The target was a bacterial MmcQ/YjbR family DNA-binding protein.

Target sequence: MTGEARAPAPPASAAASTSEGGHAVDHDEVLDRLRAICLALPEATEKLTWGDVVTFRVRDKIFAMFEHDHHGRDENRTSVQLKAPPGGQETLAGADPQRFFRPPYVGHKGWVGIRLEGDVPWALVAGLVEESYQMTAPKRLTATLPNRNQ

Starting minibinder sequence: MLEKLKRIMKKYLKEAIKLVEEPDWEEDLKESKRELKKAKTPDEVKDIAKGFFILMAIVGLDFDEQLEEMLKLKAEFEREKRKQ

Backbone model:
């Protein structure tokens, strides 16, 4: 009978909204685009790792890592890191070093970083994500995707 | 503080080397162990730790308890920094 909702909710947090600063946080739209690509793949999942790295996984193995710099030092630090076939990292970074780079920690294993700033080539990103997924997922799951060119 | 971080990371690396099945990833862990010996700052150890947990997640090994231990150590470190 008295199931009325309390209405106290003081939006003293209005100041908290203004404290967003409006730089690194505004990249949620980029992450949503990347989510649409990654989570469309069979059995793909998303997990926040090491506090602020969004990872995309199949059977708990990472095929894409999204990193966002919350310090505000460099807005171009928003990136995704993907597994690439042999030679792919060097080819991409050599052709467009403003977009592609050798990431830390996994670059020596042939992973490639893609800066997700400005006019992002989302069709290319999607293809590279699918390629990373194919190199990561069990063969049964990849049978429903285009064959990797061997 | 540096010594404590290095001891804990050395323990995790030794454990992971026993569990990883792929030869390429085993060699990466051994390289991380060598880099840990050379580390001279807590920031260098933190970088090794971040790379370690990324590697574990990439190969699908569960090191969640170890991550929680490192996060607790980080919080303790930040508290003691305040007491300077």
């Amino acid at each position: 009978m008295t199931g009325e909702a309390r209405a106290p909710a003081p939006p003293a947090s209005a100041a908290a909204s203004t404290s967003e600063g409006g730089h690194a946080v505004d990249h949620d739209e980029v992450l949503d685009r990347l989510r649409a690509i990654c989570l469309a793949l069979p059995e793909a999942t998303e997990k926040l790792t090491w506090g602020d790295v969004v990872t995309f996984r199949v059977r708990d193995k990472i095929f894409a890592m999204f990193e966002h710099d919350h310090h505000g030092r460099d807005e171009n630090r928003t990136s995704v890191q993907l597994k690439a076939p042999p030679g792919g990292q060097e080819t991409l970074a050599g052709a467009d070093p403003q977009r592609f780079f050798r990431p830390p920690y996994v670059g020596h294993k042939g992973w490639v970083g893609i800066r997700l700033e400005g006019d992002v080539p989302w069709a290319l990103v999607a293809g590279l994500v699918e390629e990373s997924y194919q190199m990561t997922a069990p063969k049964r799951l990849t049978a429903t995707l285009p064959n990797r060119n061997q | 503080m540096l010594e404590k971080l290095k001891r804990i990371m050395k323990k995790y690396l030794k454990e992971a080397i026993k569990l990883v099945e792929e030869p390429d990833w085993e060699e990466d862990l051994k390289e991380s162990k060598r880099e840990l010996k050379k580390a001279k700052t807590p920031d260098e150890v933190k970088d090794i730790a971040k790379g370690f947990f990324i590697l574990m997640a990439i190969v699908g090994l569960d090191f969640d308890e170890q991550l929680e231990e490192m996060l607790k150590l980080k919080a303790e470190f930040e508290r003691e920094k305040r007491k300077q």

All structures and effects of mutation were predicted by computation, not measured.

In trial 1, E35L and I58E together lowered predicted affinity relative to the starting design. Binder Ile58, in helix 3, had rested against target Ile62, Val106 and Trp111, whereas binder Glu35 had no stable partner. The variant could not be placed reliably, but a charge facing this hydrophobic patch was the likelier cause.

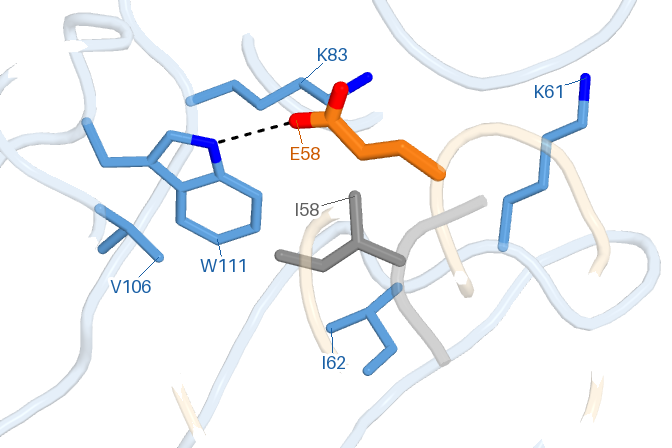
I58E near target Lys61, Ile62, Val106 and Trp111, with the old side chain gray, the new one orange and target residues blue. Dashes in these pictures mark polar contacts in a single prediction; the discussion ignores those that don't recur across predictions.

Trial 2 assessed I58K alone, and the prediction was strongly detrimental. Again, no dependable binding geometry emerged. The patch formed by target Ile62, Val106 and Trp111 appeared to disfavor either charge, probably because burial strips a charged group of water. Ile58 was retained in the binder.

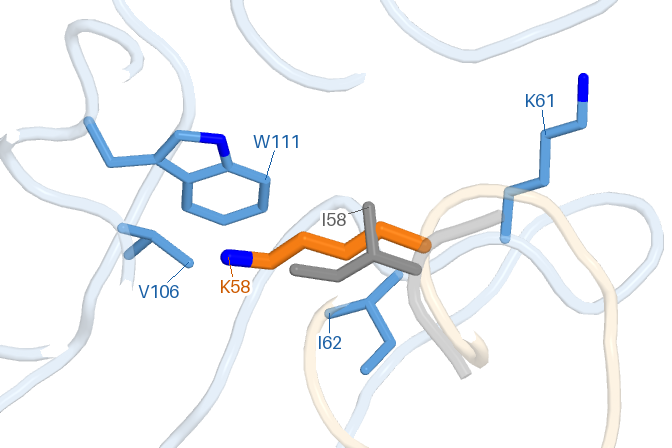
I58K beside target Lys61, Ile62, Val106 and Trp111.

In trial 3, I58V was predicted to be roughly binding-neutral and was not adopted. The shorter valine still reached target Trp111, though no longer Ile62 or Val106. Nonpolar character thus seemed to matter more here than the full length of isoleucine.

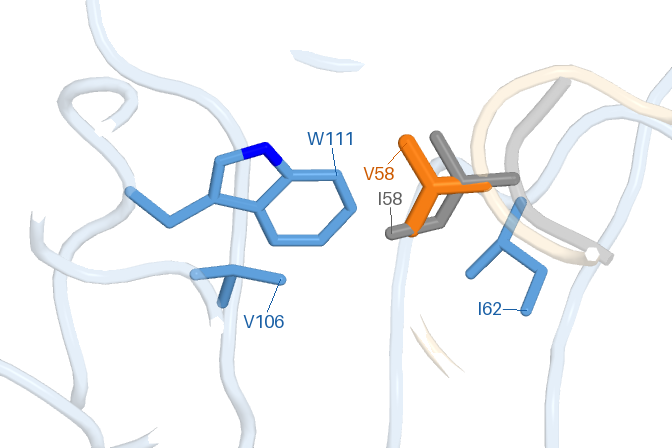
I58V beside target Ile62, Val106 and Trp111.

For D28N with I54T, in trial 4, predicted affinity was compromised, and both were dropped. Binder Asp28, in helix 2, had formed a hydrogen bond to target His108 and a salt bridge to Lys109, while binder Ile54, in helix 3, lay against target Met65 and Tyr105. The variant's placement was uncertain, and either the lost charge or the smaller, more polar threonine could have been responsible.

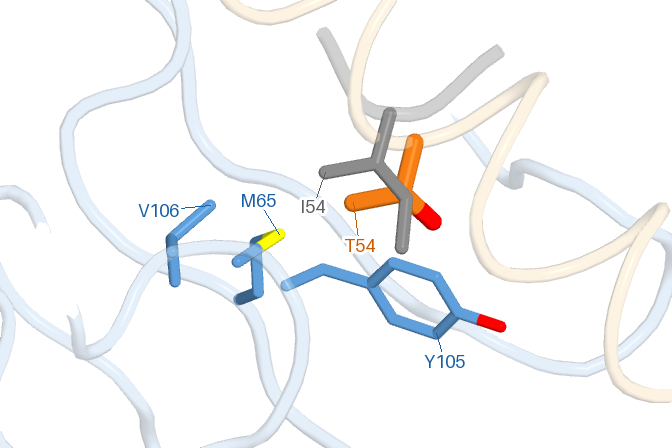
I54T beside target Met65, Tyr105 and Val106.

As a result of A49W and I54T in trial 5, predicted affinity fell, leaving the starting design in place. Binder Ala49, in helix 3, had made no consistent contact, and the variant yielded no reliable complex. The recurrence of I54T suggested that target Met65 and Tyr105 preferred a hydrophobic partner, although that mutation was never isolated.

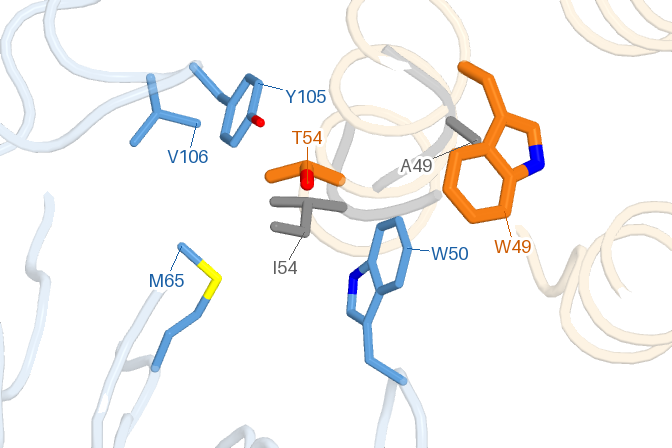
I54T and A49W with target Trp50, Met65, Tyr105 and Val106.

Trial 6 assessed W25D with D47E; the prediction was strongly beneficial, and this became the best design so far. In binder helix 2, Trp25 had leaned on target Lys109, whereas Asp25 formed a salt bridge with it. In helix 3, the longer Glu47 hydrogen-bonded to target Tyr105, which Asp47 had only grazed. Binder Ala49, Met70 and Leu71 also settled against target Trp50. Better polar pairing plausibly contributed, but neither mutation could be credited alone.

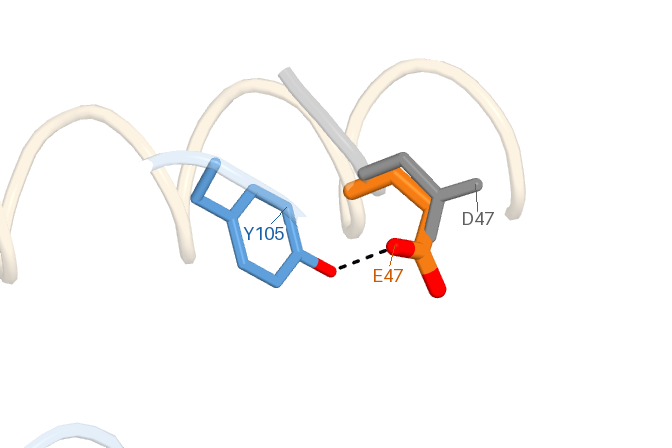
D47E beside target Tyr105.

In trial 7, K46L with D64E was predicted to help binding, and both were carried forward. Binder Glu64, in helix 4, kept the salt bridge to target Lys47, while position 46, in helix 3, lost a marginal contact with target Trp50. The binder shifted, pairing its Asp24 with target Lys109 and its Ile58 backbone with that of target Ile62. Glutamate's extra reach may have permitted this rearrangement, although the mutations were not separated.

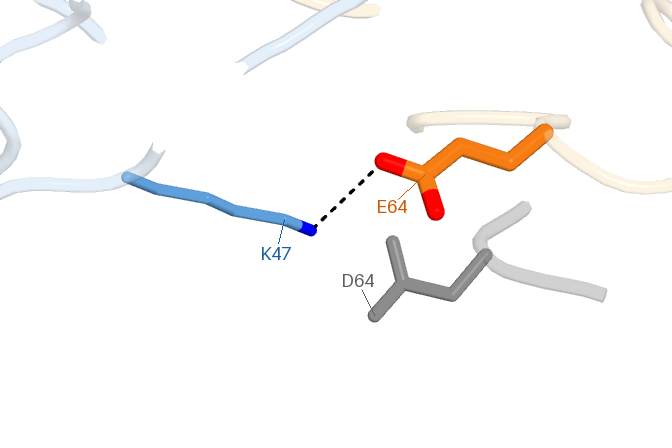
D64E beside target Lys47.

For D24N with L67A, in trial 8, predicted affinity was severely compromised, and neither was kept. The neutral Asn24 in binder helix 2 gave up the salt bridge to target Lys109. In helix 4, Ala67 scarcely reached target Trp50, which leucine had covered, and the binder moved. Either loss could have contributed.

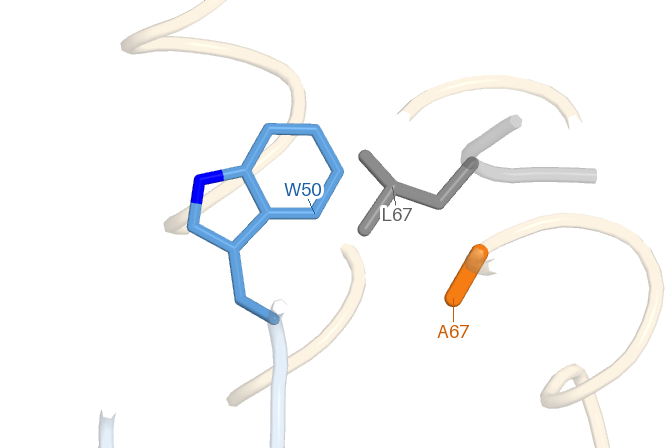
L67A beside target Trp50.

When I58V was repeated on the best design so far in trial 9, predicted affinity was essentially neither gained nor lost, and isoleucine stayed. Valine held on to target Ile62 and Trp111 but not Met65 or Lys109. As the binder shifted, its Ala57 took over the backbone hydrogen bond to target Ile62, perhaps compensating.

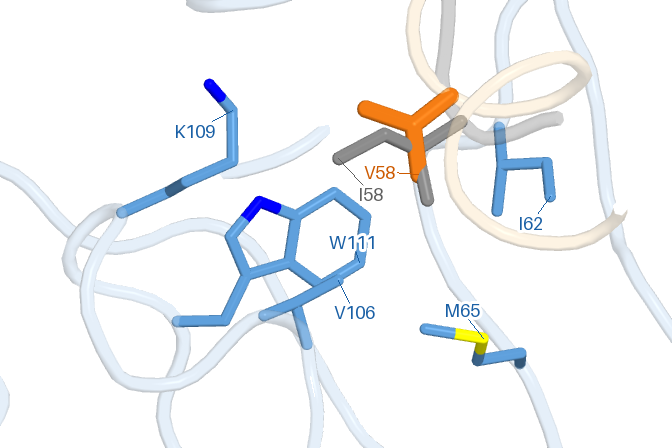
I58V among target Ile62, Met65, Val106, Lys109 and Trp111.

Trial 10 assessed E47D with L67E; the prediction was beneficial, and both were adopted. Binder Glu67 lay against target Trp50 as leucine had, but added a hydrogen bond to its backbone. The restored binder Asp47 preserved glutamate's interactions with target Tyr105, and a shift brought binder Leu46 and Ala49 onto Trp50. Glutamate probably suited position 67 by combining a nonpolar stem with a hydrogen-bonding tip, though its effect was not isolated.

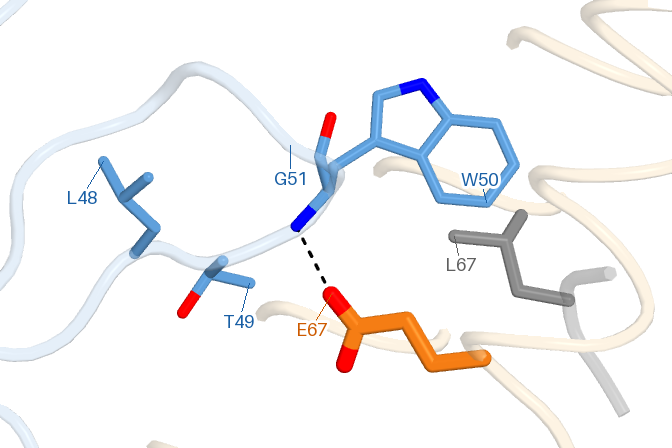
L67E beside target Leu48, Thr49, Trp50 and Gly51.

In trial 11, D47I with V59W was predicted to hinder binding greatly and was rejected. Binder Ile47 could not hydrogen-bond to target Tyr105 and hardly met the ring. Further along helix 3, Val59 had only brushed target Lys61, whereas Trp59 pressed against target Lys109. The backbone bond from binder Ala57 to target Ile62 also disappeared, so the added bulk may have disturbed neighboring contacts.

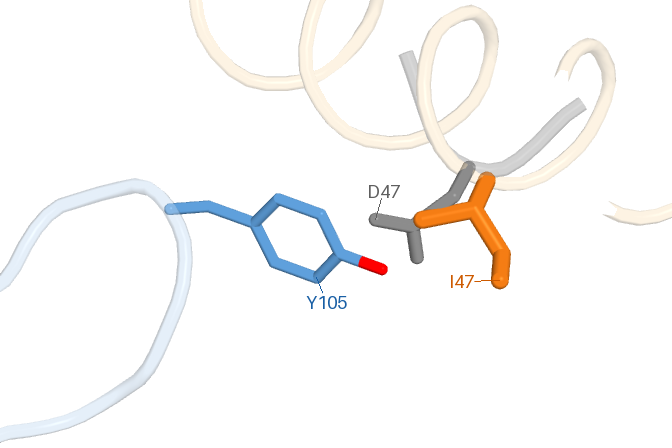
D47I beside target Tyr105.

For L46W, in trial 12, predicted affinity was largely unaltered, and leucine was retained. Both side chains contacted target Trp50, while binder Ile54 lost contact with target Tyr105 in the variant. The larger aromatic surface apparently offered no net advantage.

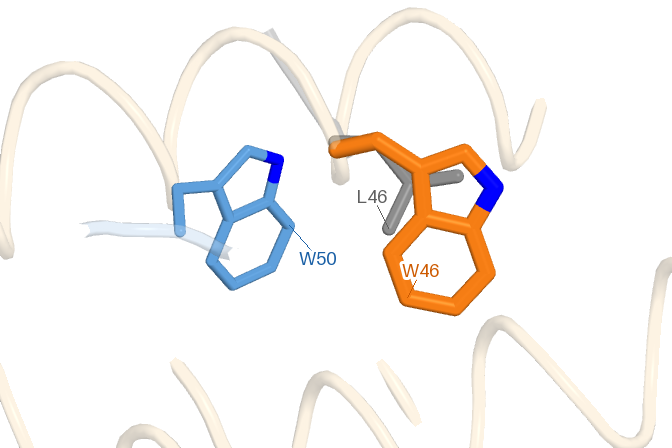
L46W beside target Trp50.

As a result of G60E and M70L in trial 13, predicted affinity declined, and the pair was discarded. Binder Gly60, in a loop, had skimmed target Asp60 and Lys61; glutamate formed a salt bridge with the latter. Binder Leu70 kept methionine's contact with target Trp50. However, binder Ala57 lost its packing and backbone bond with target Ile62, suggesting a cost of replacing the flexible glycine that outweighed the new charge pair.

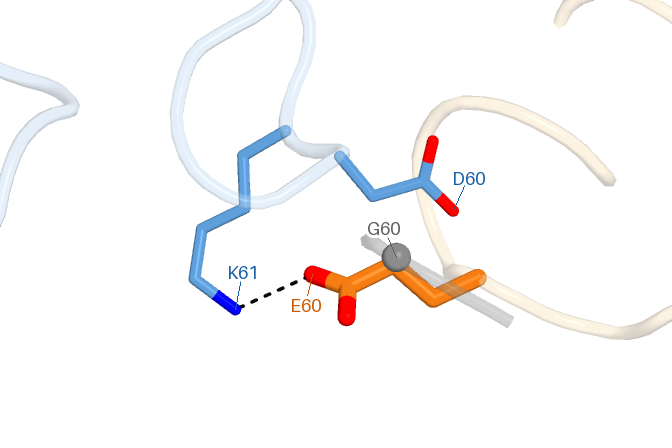
G60E beside target Asp60 and Lys61.

Trial 14 assessed G51R with E64D; the predicted effect was inconsequential, and neither was kept. Arg51, in binder helix 3, lay against target Tyr105, which glycine had hardly reached. Binder Asp64 maintained the salt bridge to target Lys47 but lost glutamate's packing there. These changes may have been minor or may have offset each other.

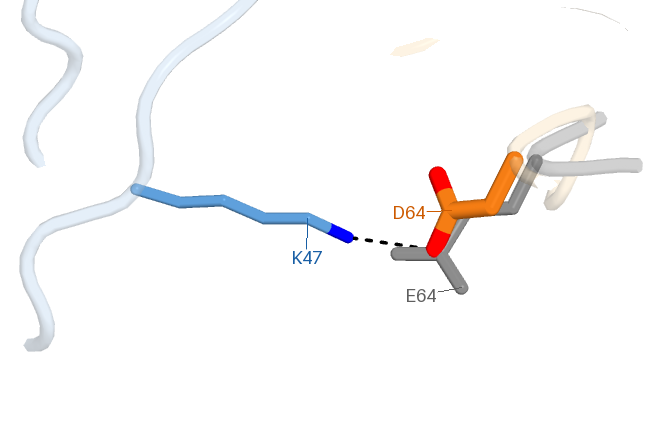
E64D beside target Lys47.

In trial 15, D28N with V59L was predicted to hinder binding severely and was not retained. Binder Asn28 still hydrogen-bonded to target His108 but lost the salt bridge to Lys109, and position 59 exchanged a faint contact with target Lys61 for one with Lys109. The backbone bond to target Ile62 was also lost. Together with trial 4, this pointed to a role for the charge of binder Asp28 without proving it.

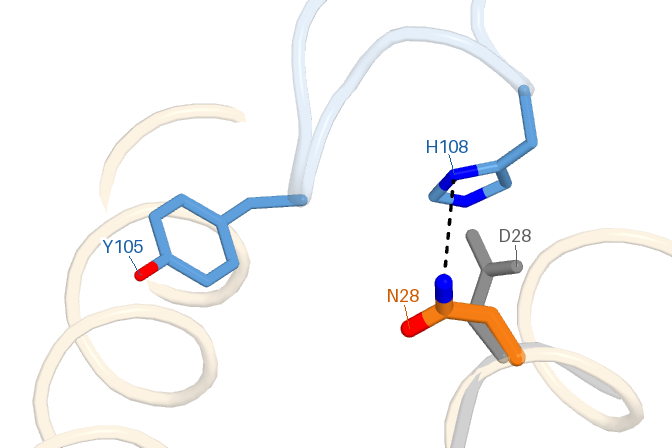
D28N near target Tyr105 and His108, with the previous binder superimposed on the new pose.

For A57G, in trial 16, predicted affinity was improved, giving a new best design so far. Gly57, late in binder helix 3, gave up alanine's packing against target Ile62 but kept the backbone hydrogen bond, and binder Ile58 gained contact with target Val106. Removing the methyl group probably let this segment fit more closely against the target strand.

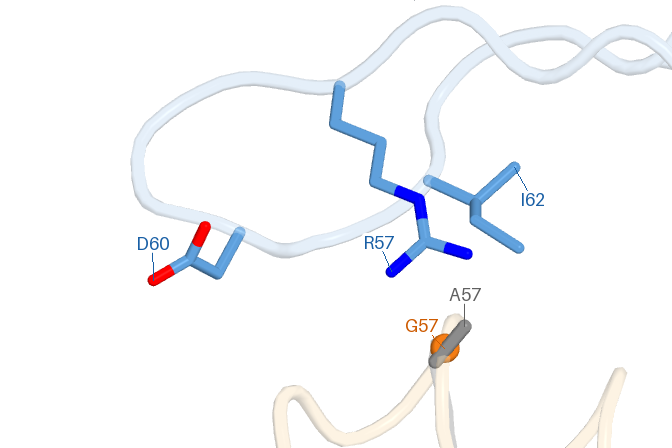
A57G beside target Arg57, Asp60 and Ile62.

With I58V and E67Q in trial 17, predicted affinity showed no clear gain or loss, and neither was adopted. Binder Val58 kept target Trp111 but relinquished Ile62 and Val106. Binder Gln67 reproduced glutamate's packing against target Thr49 and Trp50 and its bond to the Trp50 backbone, implying that this interaction did not require a charge.

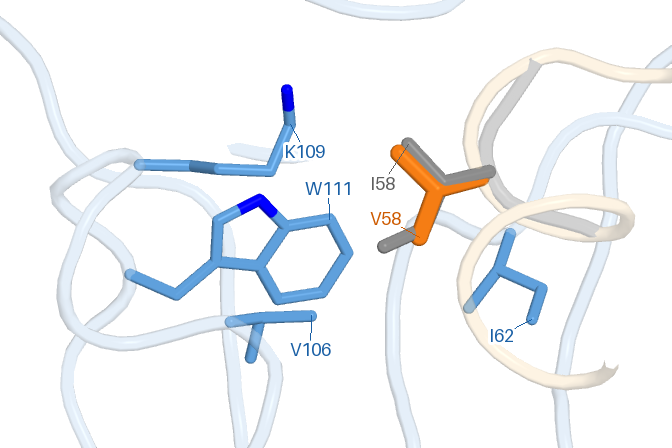
I58V among target Ile62, Val106, Lys109 and Trp111.

Trial 18 assessed L46N, which was predicted to be of little consequence and was not kept. Asparagine contacted target Trp50 as leucine had, and binder Lys50 gained a salt bridge to target Asp52. Binder position 46 therefore appeared tolerant of both size and polarity.

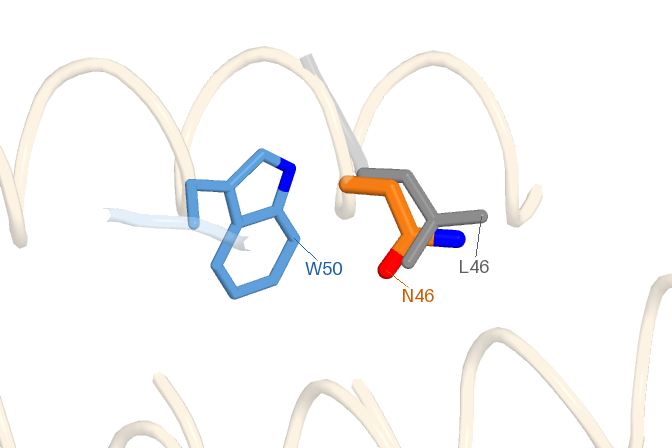
L46N beside target Trp50.

In trial 19, D47V with M70L was predicted to be about binding-neutral and was not adopted. Binder Val47 lost the hydrogen bond to target Tyr105 but stayed against it, and binder Leu70 preserved contact with target Trp50. That hydrogen bond thus seemed dispensable, and V59W and G60E became the likelier liabilities in trials 11 and 13, although a poor fit of Ile47 remained possible.

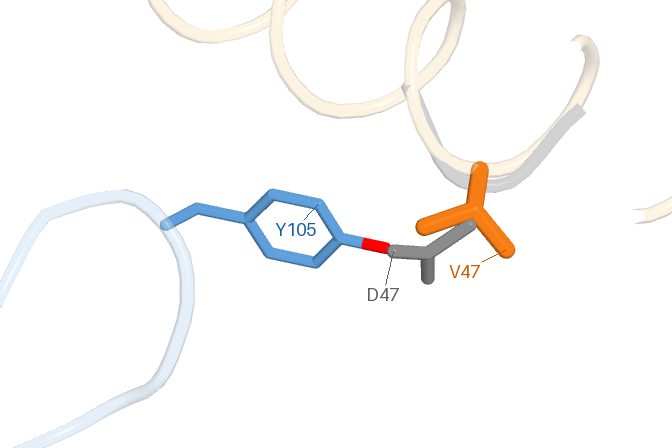
D47V beside target Tyr105.

The best design overall came from trial 16. It carried W25D, K46L, A57G, D64E and L67E, with position 47 returned to aspartate. Its interface was modelled with confidence, and it was predicted to bind far better than the starting design.

Final sequence: MLEKLKRIMKKYLKEAIKLVEEPDDEEDLKESKRELKKAKTPDEVLDIAKGFFILMGIVGLDFEEQEEEMLKLKAEFEREKRKQ

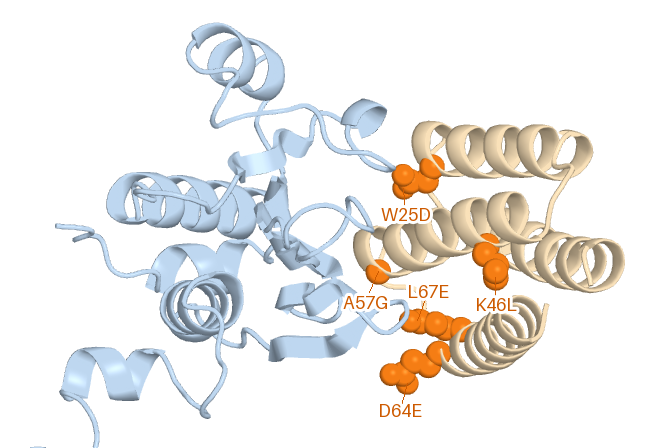
The final complex, with the target pale blue, the binder pale orange and side chains that differ from the start as orange spheres.

Overall, the predictions favored a hydrophobic center flanked by acidic residues. In binder helix 3, Ile54 met target Met65 and Tyr105, isoleucine or valine at position 58 suited the patch around target Trp111, and glycine was preferred at position 57, whose backbone paired with target Ile62. In helix 2, aspartates at positions 25 and 28 complemented target Lys109, with Asp28 also bonding to target His108. In helix 4, the favored residues were an acid at position 64 for target Lys47 and glutamate or glutamine at position 67 for the target Trp50 backbone. Binder Ala49, Phe53, Met70 and Leu71 supplied nonpolar packing around that tryptophan, while positions 46 and 47 were more permissive.

The predictions most clearly disfavored a charge at binder position 58. Paired mutations also argued, less directly, against neutralizing the helix 2 acids, placing threonine at position 54 or alanine at 67, and enlarging residues 59 or 60 next to the backbone pairing with target Ile62.